# An antibody Fv against a Micrococcaceae DUF3562 domain-containing protein

The starting design was an antibody Fv that could not be placed with confidence on its target, a DUF3562 domain-containing protein from Micrococcaceae. All structures and binding effects described here were computed rather than measured.

Target: MMVDSPPRQAEALGMTNEPEVRALMAVVDRLAERFPEEPRSVIENVVAEEHRVLDDGPIRDYVPVLVERAARLRLTQH

Starting design: VH: QVQLVQSGAEVKKPGASVKVSCKAFGYTFDDYDIHWVRQAPGQGLEWVGWIIPYYGITRYAQKFQGRVTMTRDTSISTAYMELSRLRSDDTAVYYCARDDPYLLFVLDSWGQGTMVTVSS VL: DIQMTQSPSSVSASVGDRVTIACQASQYINNYLNWYQQRPGKAPQLLIYKASNLQSGVPSRFSGSGSGTDFTLTINSLQPEDFATYYCQQYINWPLTFGGGTKLEIK

Modelled complex:
Amino acid sequence: MMVDSPPRQAEALGMTNEPEVRALMAVVDRLAERFPEEPRSVIENVVAEEHRVLDDGPIRDYVPVLVERAARLRLTQH
Amino acid sequence: QVQLVQSGAEVKKPGASVKVSCKAFGYTFDDYDIHWVRQAPGQGLEWVGWIIPYYGITRYAQKFQGRVTMTRDTSISTAYMELSRLRSDDTAVYYCARDDPYLLFVLDSWGQGTMVTVSS
Amino acid sequence: DIQMTQSPSSVSASVGDRVTIACQASQYINNYLNWYQQRPGKAPQLLIYKASNLQSGVPSRFSGSGSGTDFTLTINSLQPEDFATYYCQQYINWPLTFGGGTKLEIK
């Protein structure tokens, strides 16, 4: 039985931490549903930028949640 | 003006529960996190836990795990902390504090505090 | 848990003095440290965030320095309203922890 390839969003976002990266791809999907007028590439870039802000930051176990909130706040201001 | 207004003082017997409220004014409640911090009389500050109002996600200090529940009602911009099975050493002022979403874990605004007294 | 040790536990000083309060973490916390002021009977107020950044509205006589495990809050030209207890707080890891406080008494 073949193992599926890593999701393409992980490669597009330039992320290397597998569990955290997988969670961030789910963040992109949720934000795309919430902001249907925003191109997916814009959402991916915003998520990647907010993730980079936390890259060397403290407290890692909620990084995907904190990134989603920061990205949502930023996209709401569009 | 950012303001957090807490419910009034409570006097409880050991074994009871208490629920403290924290109503937010002057900002979008769902956009900022809430921490609860307590201070026993004459003592320092002790972190109790944290809630992300938008998601309802919580994290508690281990010593309170199983006795504390943090909730919110986003329709009235209000956070709650409930502490059960109260003991005399739970006597403290309980503060809610707002967390800056851009700095993270920086408590930039505090409620006035709620004194909870647990006595026989 | 990361323990935060403040020294001294109390200090008496005169108006106009320079006061230095130390905070030491039990392990490396980078610069993820905040300082709070608590006047008697009042809620804490944020003074300094991320070791050295002055919160808006806080007088410039307050400053913070340090990184790693050793941090300092400095009050230049002490004023009567600075009578309070000061707390450091780390946020590199859960749980968030506070120092035991330093009580500043004005002579």

Binder residues carry H: for the heavy chain or L: for the light chain, and unprefixed residues belong to the target. Numbering is sequential along each chain. Each mutant was made from, and compared with, the best design so far, called the parent sequence.

## H:Tyr54Trp and H:Pro101Thr

Relative to the parent sequence, H:Tyr54Trp with H:Pro101Thr made a roughly equivalent predicted binder and was not kept. The pair enlarged a CDR-H2 ring and removed a CDR-H3 proline, but no reliable pose emerged.

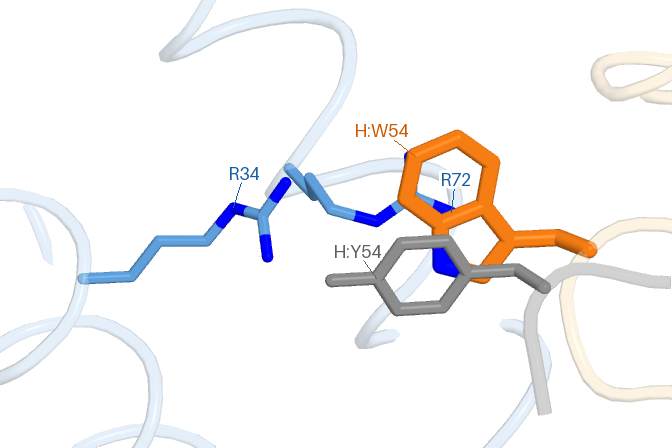
H:Tyr54Trp near target Arg34 and Arg72, with the old side chain gray, the new one orange and target residues blue. Here and below, any dashes link polar atoms that lie close in one sampled model; the text goes by what most predictions agree on, which may be fewer bonds.

## H:Tyr54Trp and L:Trp94Ile

H:Tyr54Trp with L:Trp94Ile yielded a mutant expected to grip less firmly. Losing the CDR-L3 indole may have mattered, although there was no dependable pose to confirm it.

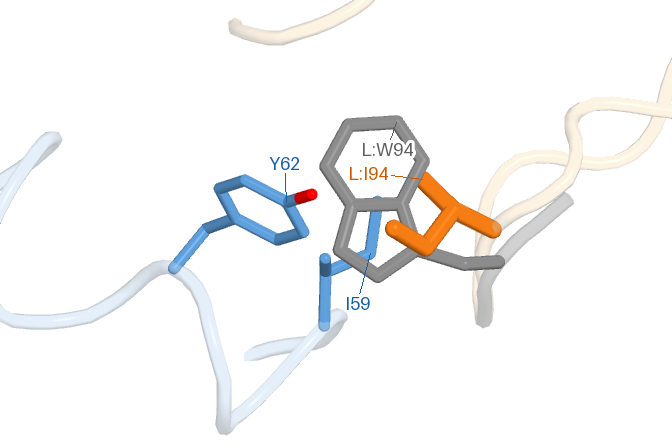
L:Trp94Ile near target Ile59 and Tyr62, with the old binder laid onto the new pose.

## H:Asp31Phe and L:Leu96Phe

The mutant bearing H:Asp31Phe and L:Leu96Phe was predicted to stick worse than the parent sequence. With rings added to CDR-H1 and CDR-L3, its placement remained uncertain, leaving the decline unexplained.

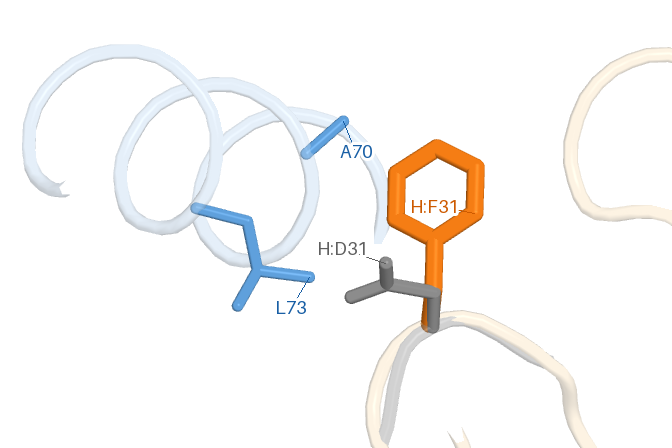
H:Asp31Phe near target Ala70 and Leu73, with the old binder laid onto the new pose.

## H:Leu104Glu and L:Leu96Tyr

H:Leu104Glu with L:Leu96Tyr was a regression in computed binding. The replacements put a charge in CDR-H3 and a phenol in CDR-L3, but neither could be assigned contacts.

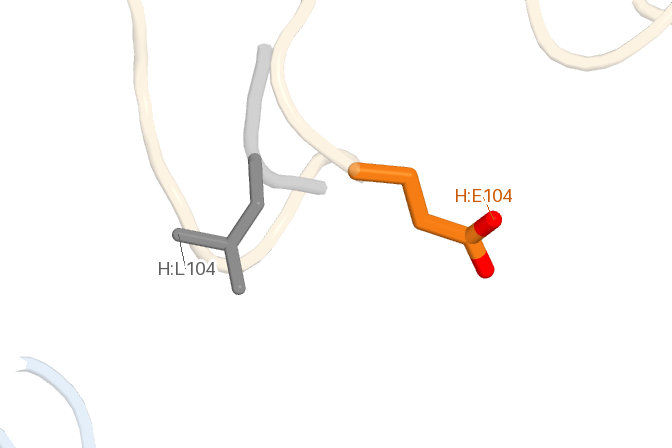
H:Leu104Glu, with the old binder laid onto the new pose and no target residue close enough to draw.

## H:Tyr55Phe and H:Pro101Phe

With H:Tyr55Phe and H:Pro101Phe present, the modelled hold tightened, and both were carried forward. A well-defined pose appeared, in which H:Phe55 of CDR-H2 lay against Val65, Glu68, Arg69 and Arg72 on a target helix. The aliphatic stems of such charged residues can cradle a nonpolar ring. H:Phe101 only grazed Leu54, though removing proline may have reshaped CDR-H3, so neither replacement could take sole credit.

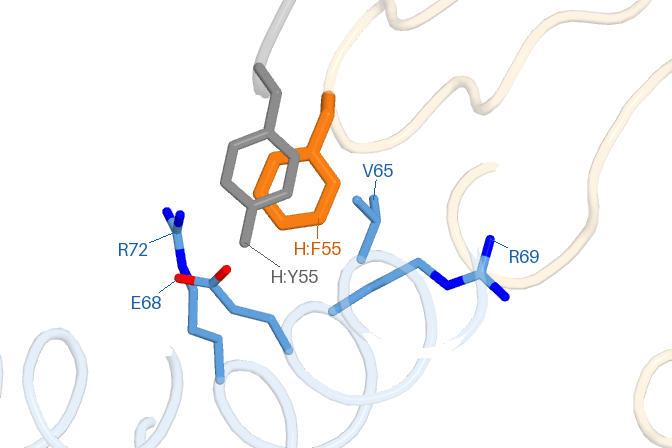
H:Tyr55Phe with target Val65, Glu68, Arg69 and Arg72.

## H:Tyr54Trp and L:Tyr32Asn

Predicted binding worsened with H:Tyr54Trp and L:Tyr32Asn. H:Tyr54 had rested on Arg69, Arg72 and Leu73 and hydrogen-bonded to Arg72. Tryptophan lost that bond and the Leu73 contact, while neighbouring H:Phe55 lost Arg72. In CDR-L1, L:Tyr32 had covered Gly57 and Pro58, whereas asparagine reached only Pro58. Either site could have accounted for the decline.

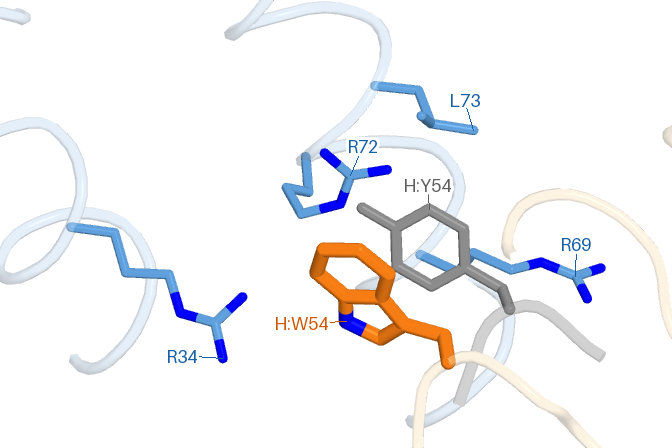
H:Tyr54Trp with target Arg34, Arg69, Arg72 and Leu73.

## H:Ile57Asn, H:Phe105Trp and L:Tyr91Val

H:Ile57Asn, H:Phe105Trp and L:Tyr91Val made a predicted binder about equal to the parent sequence, which was retained. H:Asn57 merely brushed Tyr62 and Val65, where isoleucine had packed. However, H:Trp105 extended its position's reach from Ile59 to Pro58 and Leu66, and H:Thr58 gained a backbone hydrogen bond to Tyr62. L:Val91, like the tyrosine, scarcely met the target. Gains and losses may have cancelled.

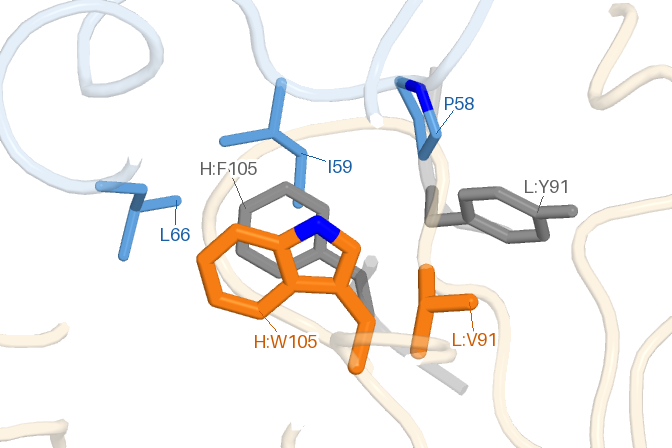
H:Phe105Trp and L:Tyr91Val with target Pro58, Ile59 and Leu66.

## H:Tyr54Phe and L:Tyr32Phe

H:Tyr54Phe with L:Tyr32Phe yielded a firmer predicted grip and became the parent sequence. Each ring shed a hydroxyl. H:Phe54 kept its packing against Arg69, Arg72 and Leu73 without the hydrogen bond, L:Phe32 kept only Pro58, and H:Phe55 lost Arg72. These contacts did not explain the gain, which might reflect a lower cost of shedding water.

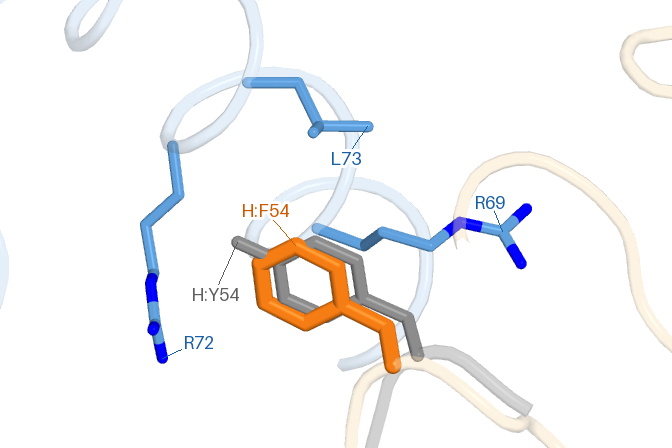
H:Tyr54Phe with target Arg69, Arg72 and Leu73.

## H:Trp50Arg, H:Phe105Met and L:Phe32Val

The mutant bearing H:Trp50Arg, H:Phe105Met and L:Phe32Val was predicted to stick far worse. The three original rings had contacted Tyr62, Ile59 and Pro58, respectively, and without them no reliable pose remained. Together they probably helped seat the binder on this nonpolar stretch.

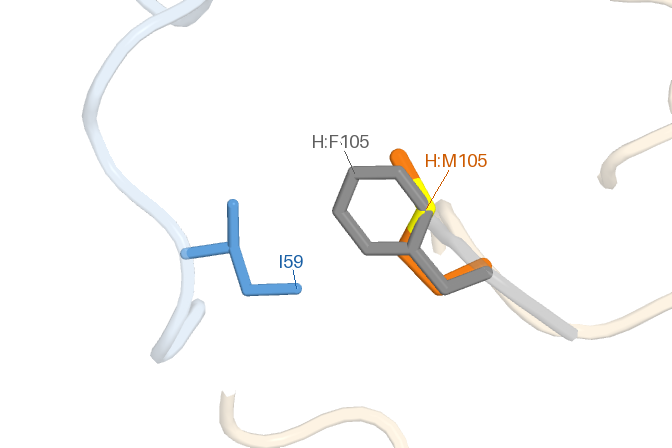
H:Phe105Met with target Ile59, the mutant laid onto the earlier design's pose.

## H:Asp33Glu and L:Ile92Phe

H:Asp33Glu with L:Ile92Phe was an improvement in computed binding, and both were kept. In CDR-H1, glutamate preserved the salt bridge to Arg69 and, being one methylene longer, also packed against Leu66. In CDR-L3, isoleucine had only skimmed Pro58 and Ile59, whereas phenylalanine settled onto Pro58. Proline pairs well with aromatic faces, so both replacements plausibly helped.

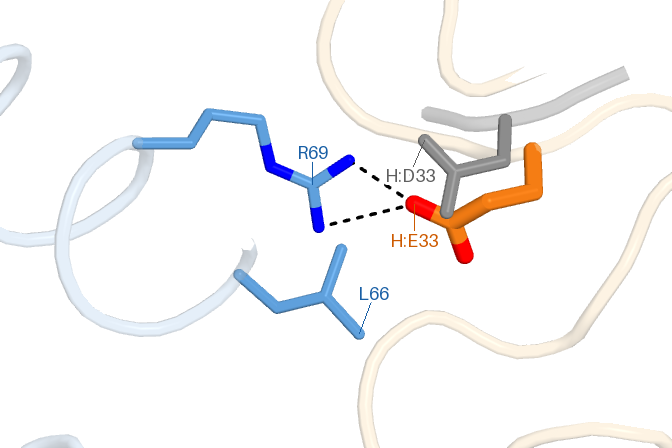
H:Asp33Glu with target Leu66 and Arg69.

## H:Phe54Leu, H:Phe55Tyr and L:Phe32Asn

With H:Phe54Leu, H:Phe55Tyr and L:Phe32Asn present, the modelled hold stayed about the same, and none was adopted. H:Leu54 retained only Arg69, while H:Tyr55 kept Val65 and traded packing against Glu68 and Arg69 for a hydrogen bond to Arg72. L:Asn32 still met Pro58. The new bond, and closer contact between H:Phe101 and Arg69, may have offset the losses.

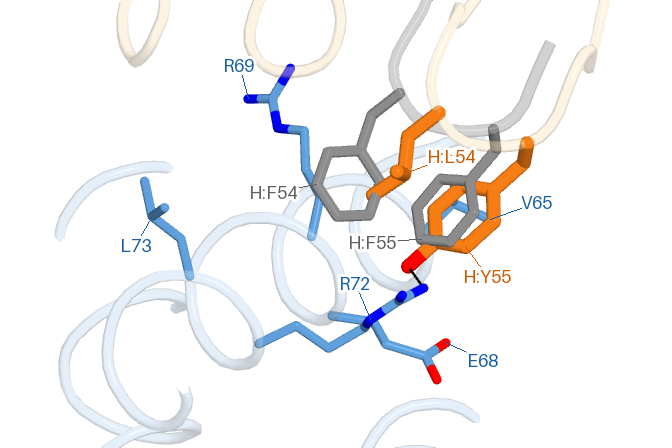
H:Phe55Tyr and H:Phe54Leu with target Val65, Glu68, Arg69, Arg72 and Leu73.

## H:Tyr102Phe and L:Phe32Trp

Predicted binding was essentially steady with H:Tyr102Phe and L:Phe32Trp, so the parent sequence stood. The CDR-H3 ring stayed on Val53, while a hydrogen bond to Glu50 gave way to one between the backbones of H:Phe102 and Asp55. L:Trp32 covered Gly57 as well as Pro58.

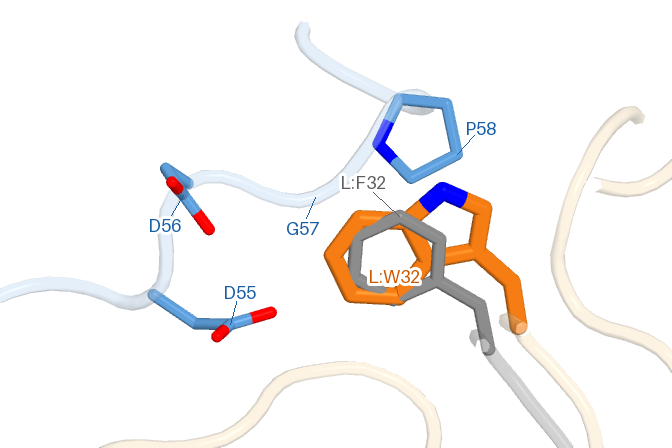
L:Phe32Trp with target Asp55, Asp56, Gly57 and Pro58.

## H:Asp99Asn, H:Phe101Leu and L:Phe32Tyr

Relative to the parent sequence, H:Asp99Asn, H:Phe101Leu and L:Phe32Tyr made a better predicted binder, and all were carried forward. The restored L:Tyr32 regained Gly57 alongside Pro58. H:Asn99, like the aspartate, made no lasting contact, and H:Leu101 gave up glancing contacts with Leu54 and Arg69. Nearby, H:Leu103 now lay against Asp55. An indirect adjustment of CDR-H3, or less negative charge facing an acidic target loop, may have contributed.

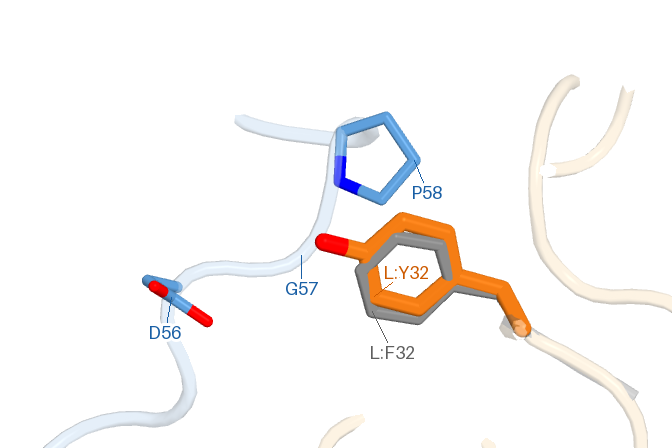
L:Phe32Tyr with target Asp56, Gly57 and Pro58.

## H:Phe55Asn and L:Phe92Thr

H:Phe55Asn with L:Phe92Thr yielded a mutant expected to grip far less firmly. Where the ring had spanned Val65, Glu68 and Arg69, the small, polar H:Asn55 only brushed Val65. H:Phe54 also lost Leu73 and H:Ile57 lost Val65, suggesting that the ring had braced CDR-H2. L:Thr92 still contacted Pro58, but could have shared the blame.

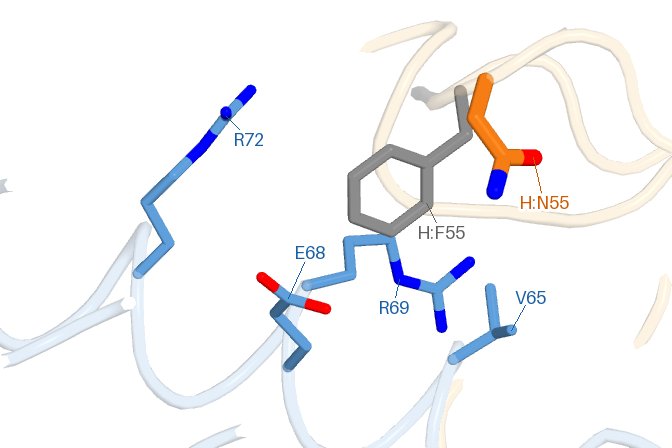
H:Phe55Asn with target Val65, Glu68, Arg69 and Arg72.

## L:Gln55Lys and L:Trp94Tyr

The mutant bearing L:Gln55Lys and L:Trp94Tyr was predicted to stick much worse. Neither side chain at the CDR-L2 position steadily touched the target. L:Tyr94 kept Ile59 and the hydrogen bond to Asp61, but packed against Asp61 instead of Tyr62. Loss of that aromatic pairing was the likelier cause, although the added charge was not tested alone.

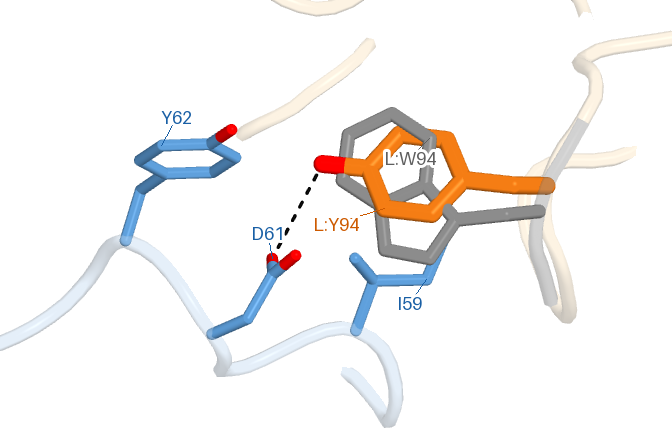
L:Trp94Tyr with target Ile59, Asp61 and Tyr62.

## H:Glu33Asp and H:Arg59Leu

H:Glu33Asp with H:Arg59Leu was a large regression in computed binding. H:Asp33 still paired with Arg69 but no longer reached Leu66. In CDR-H2, leucine forfeited the arginine's salt bridge to Asp61 and most of its contact with Tyr62. Both long side chains had combined charge pairing with packing, which probably made them valuable.

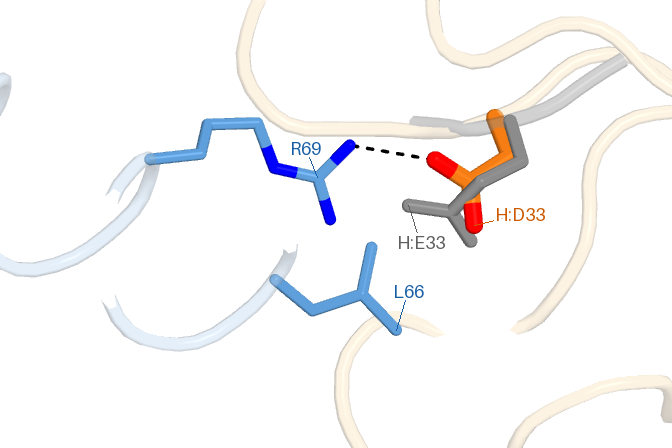
H:Glu33Asp with target Leu66 and Arg69.

## H:Ile52Val and L:Tyr32Leu

With H:Ile52Val and L:Tyr32Leu present, the modelled hold loosened greatly. The shorter H:Val52 in CDR-H2 kept Leu66 but lost Tyr62, and L:Leu32 kept Pro58 but lost Gly57. A new backbone hydrogen bond from H:Thr58 to Tyr62 apparently could not make up for the thinner packing.

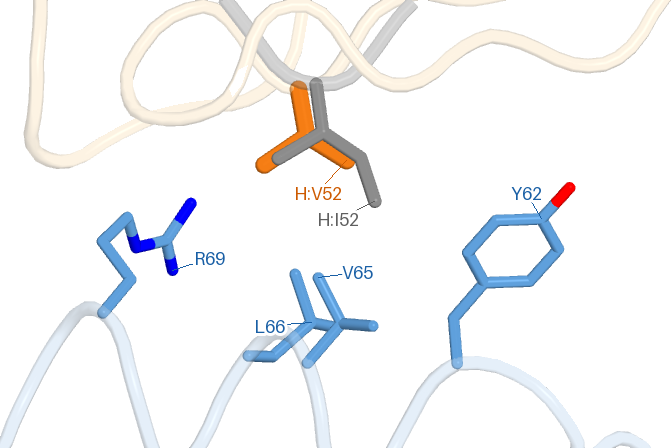
H:Ile52Val with target Tyr62, Val65, Leu66 and Arg69.

## The final design

The best design combined H:Asp33Glu, H:Tyr54Phe, H:Tyr55Phe, H:Asp99Asn, H:Pro101Leu and L:Ile92Phe. It was predicted to bind far better than the starting design, through a confidently modelled interface.

Final design: VH: QVQLVQSGAEVKKPGASVKVSCKAFGYTFDDYEIHWVRQAPGQGLEWVGWIIPFFGITRYAQKFQGRVTMTRDTSISTAYMELSRLRSDDTAVYYCARNDLYLLFVLDSWGQGTMVTVSS VL: DIQMTQSPSSVSASVGDRVTIACQASQYINNYLNWYQQRPGKAPQLLIYKASNLQSGVPSRFSGSGSGTDFTLTINSLQPEDFATYYCQQYFNWPLTFGGGTKLEIK

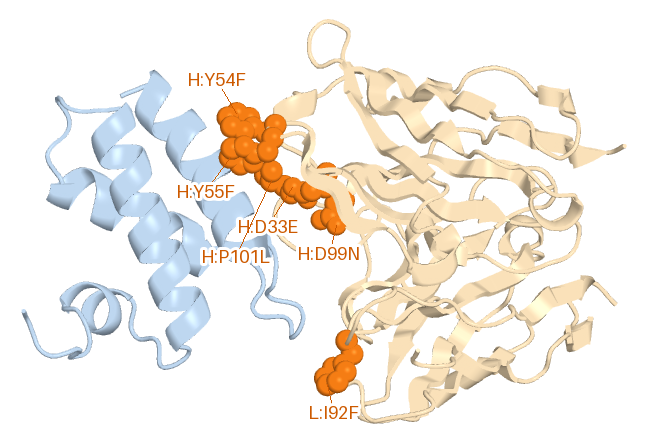
The final complex, with the target pale blue, the binder pale orange and side chains that differ from the start as orange spheres.

## What the target wanted from a binder

Along the target helix from Val65 to Leu73, the predictions favored phenyl rings at H:54 and H:55, with a glutamate at H:33 long enough to reach both Leu66 and Arg69. Around Tyr62 they favored a close enclosure of H:Trp50, H:Ile52, H:Ile57, H:Arg59 and L:Trp94, the last two also engaging Asp61.

On the target loop from Gly57 to Ile59, the preferred design placed aromatic side chains at L:32, L:92 and H:105. Beside them, L:Lys50 paired with Asp55 and Asp56, although it was never varied. H:101 needed no direct contact.

The predictions most disfavored mutants that stripped packing from Tyr62, broke the Asp61 salt bridge or put a small polar residue at H:55. Extra bulk, such as tryptophan at H:54, H:105 or L:32, brought no net gain. Because every mutant carried several replacements, these preferences were firmer for combinations than for any single position.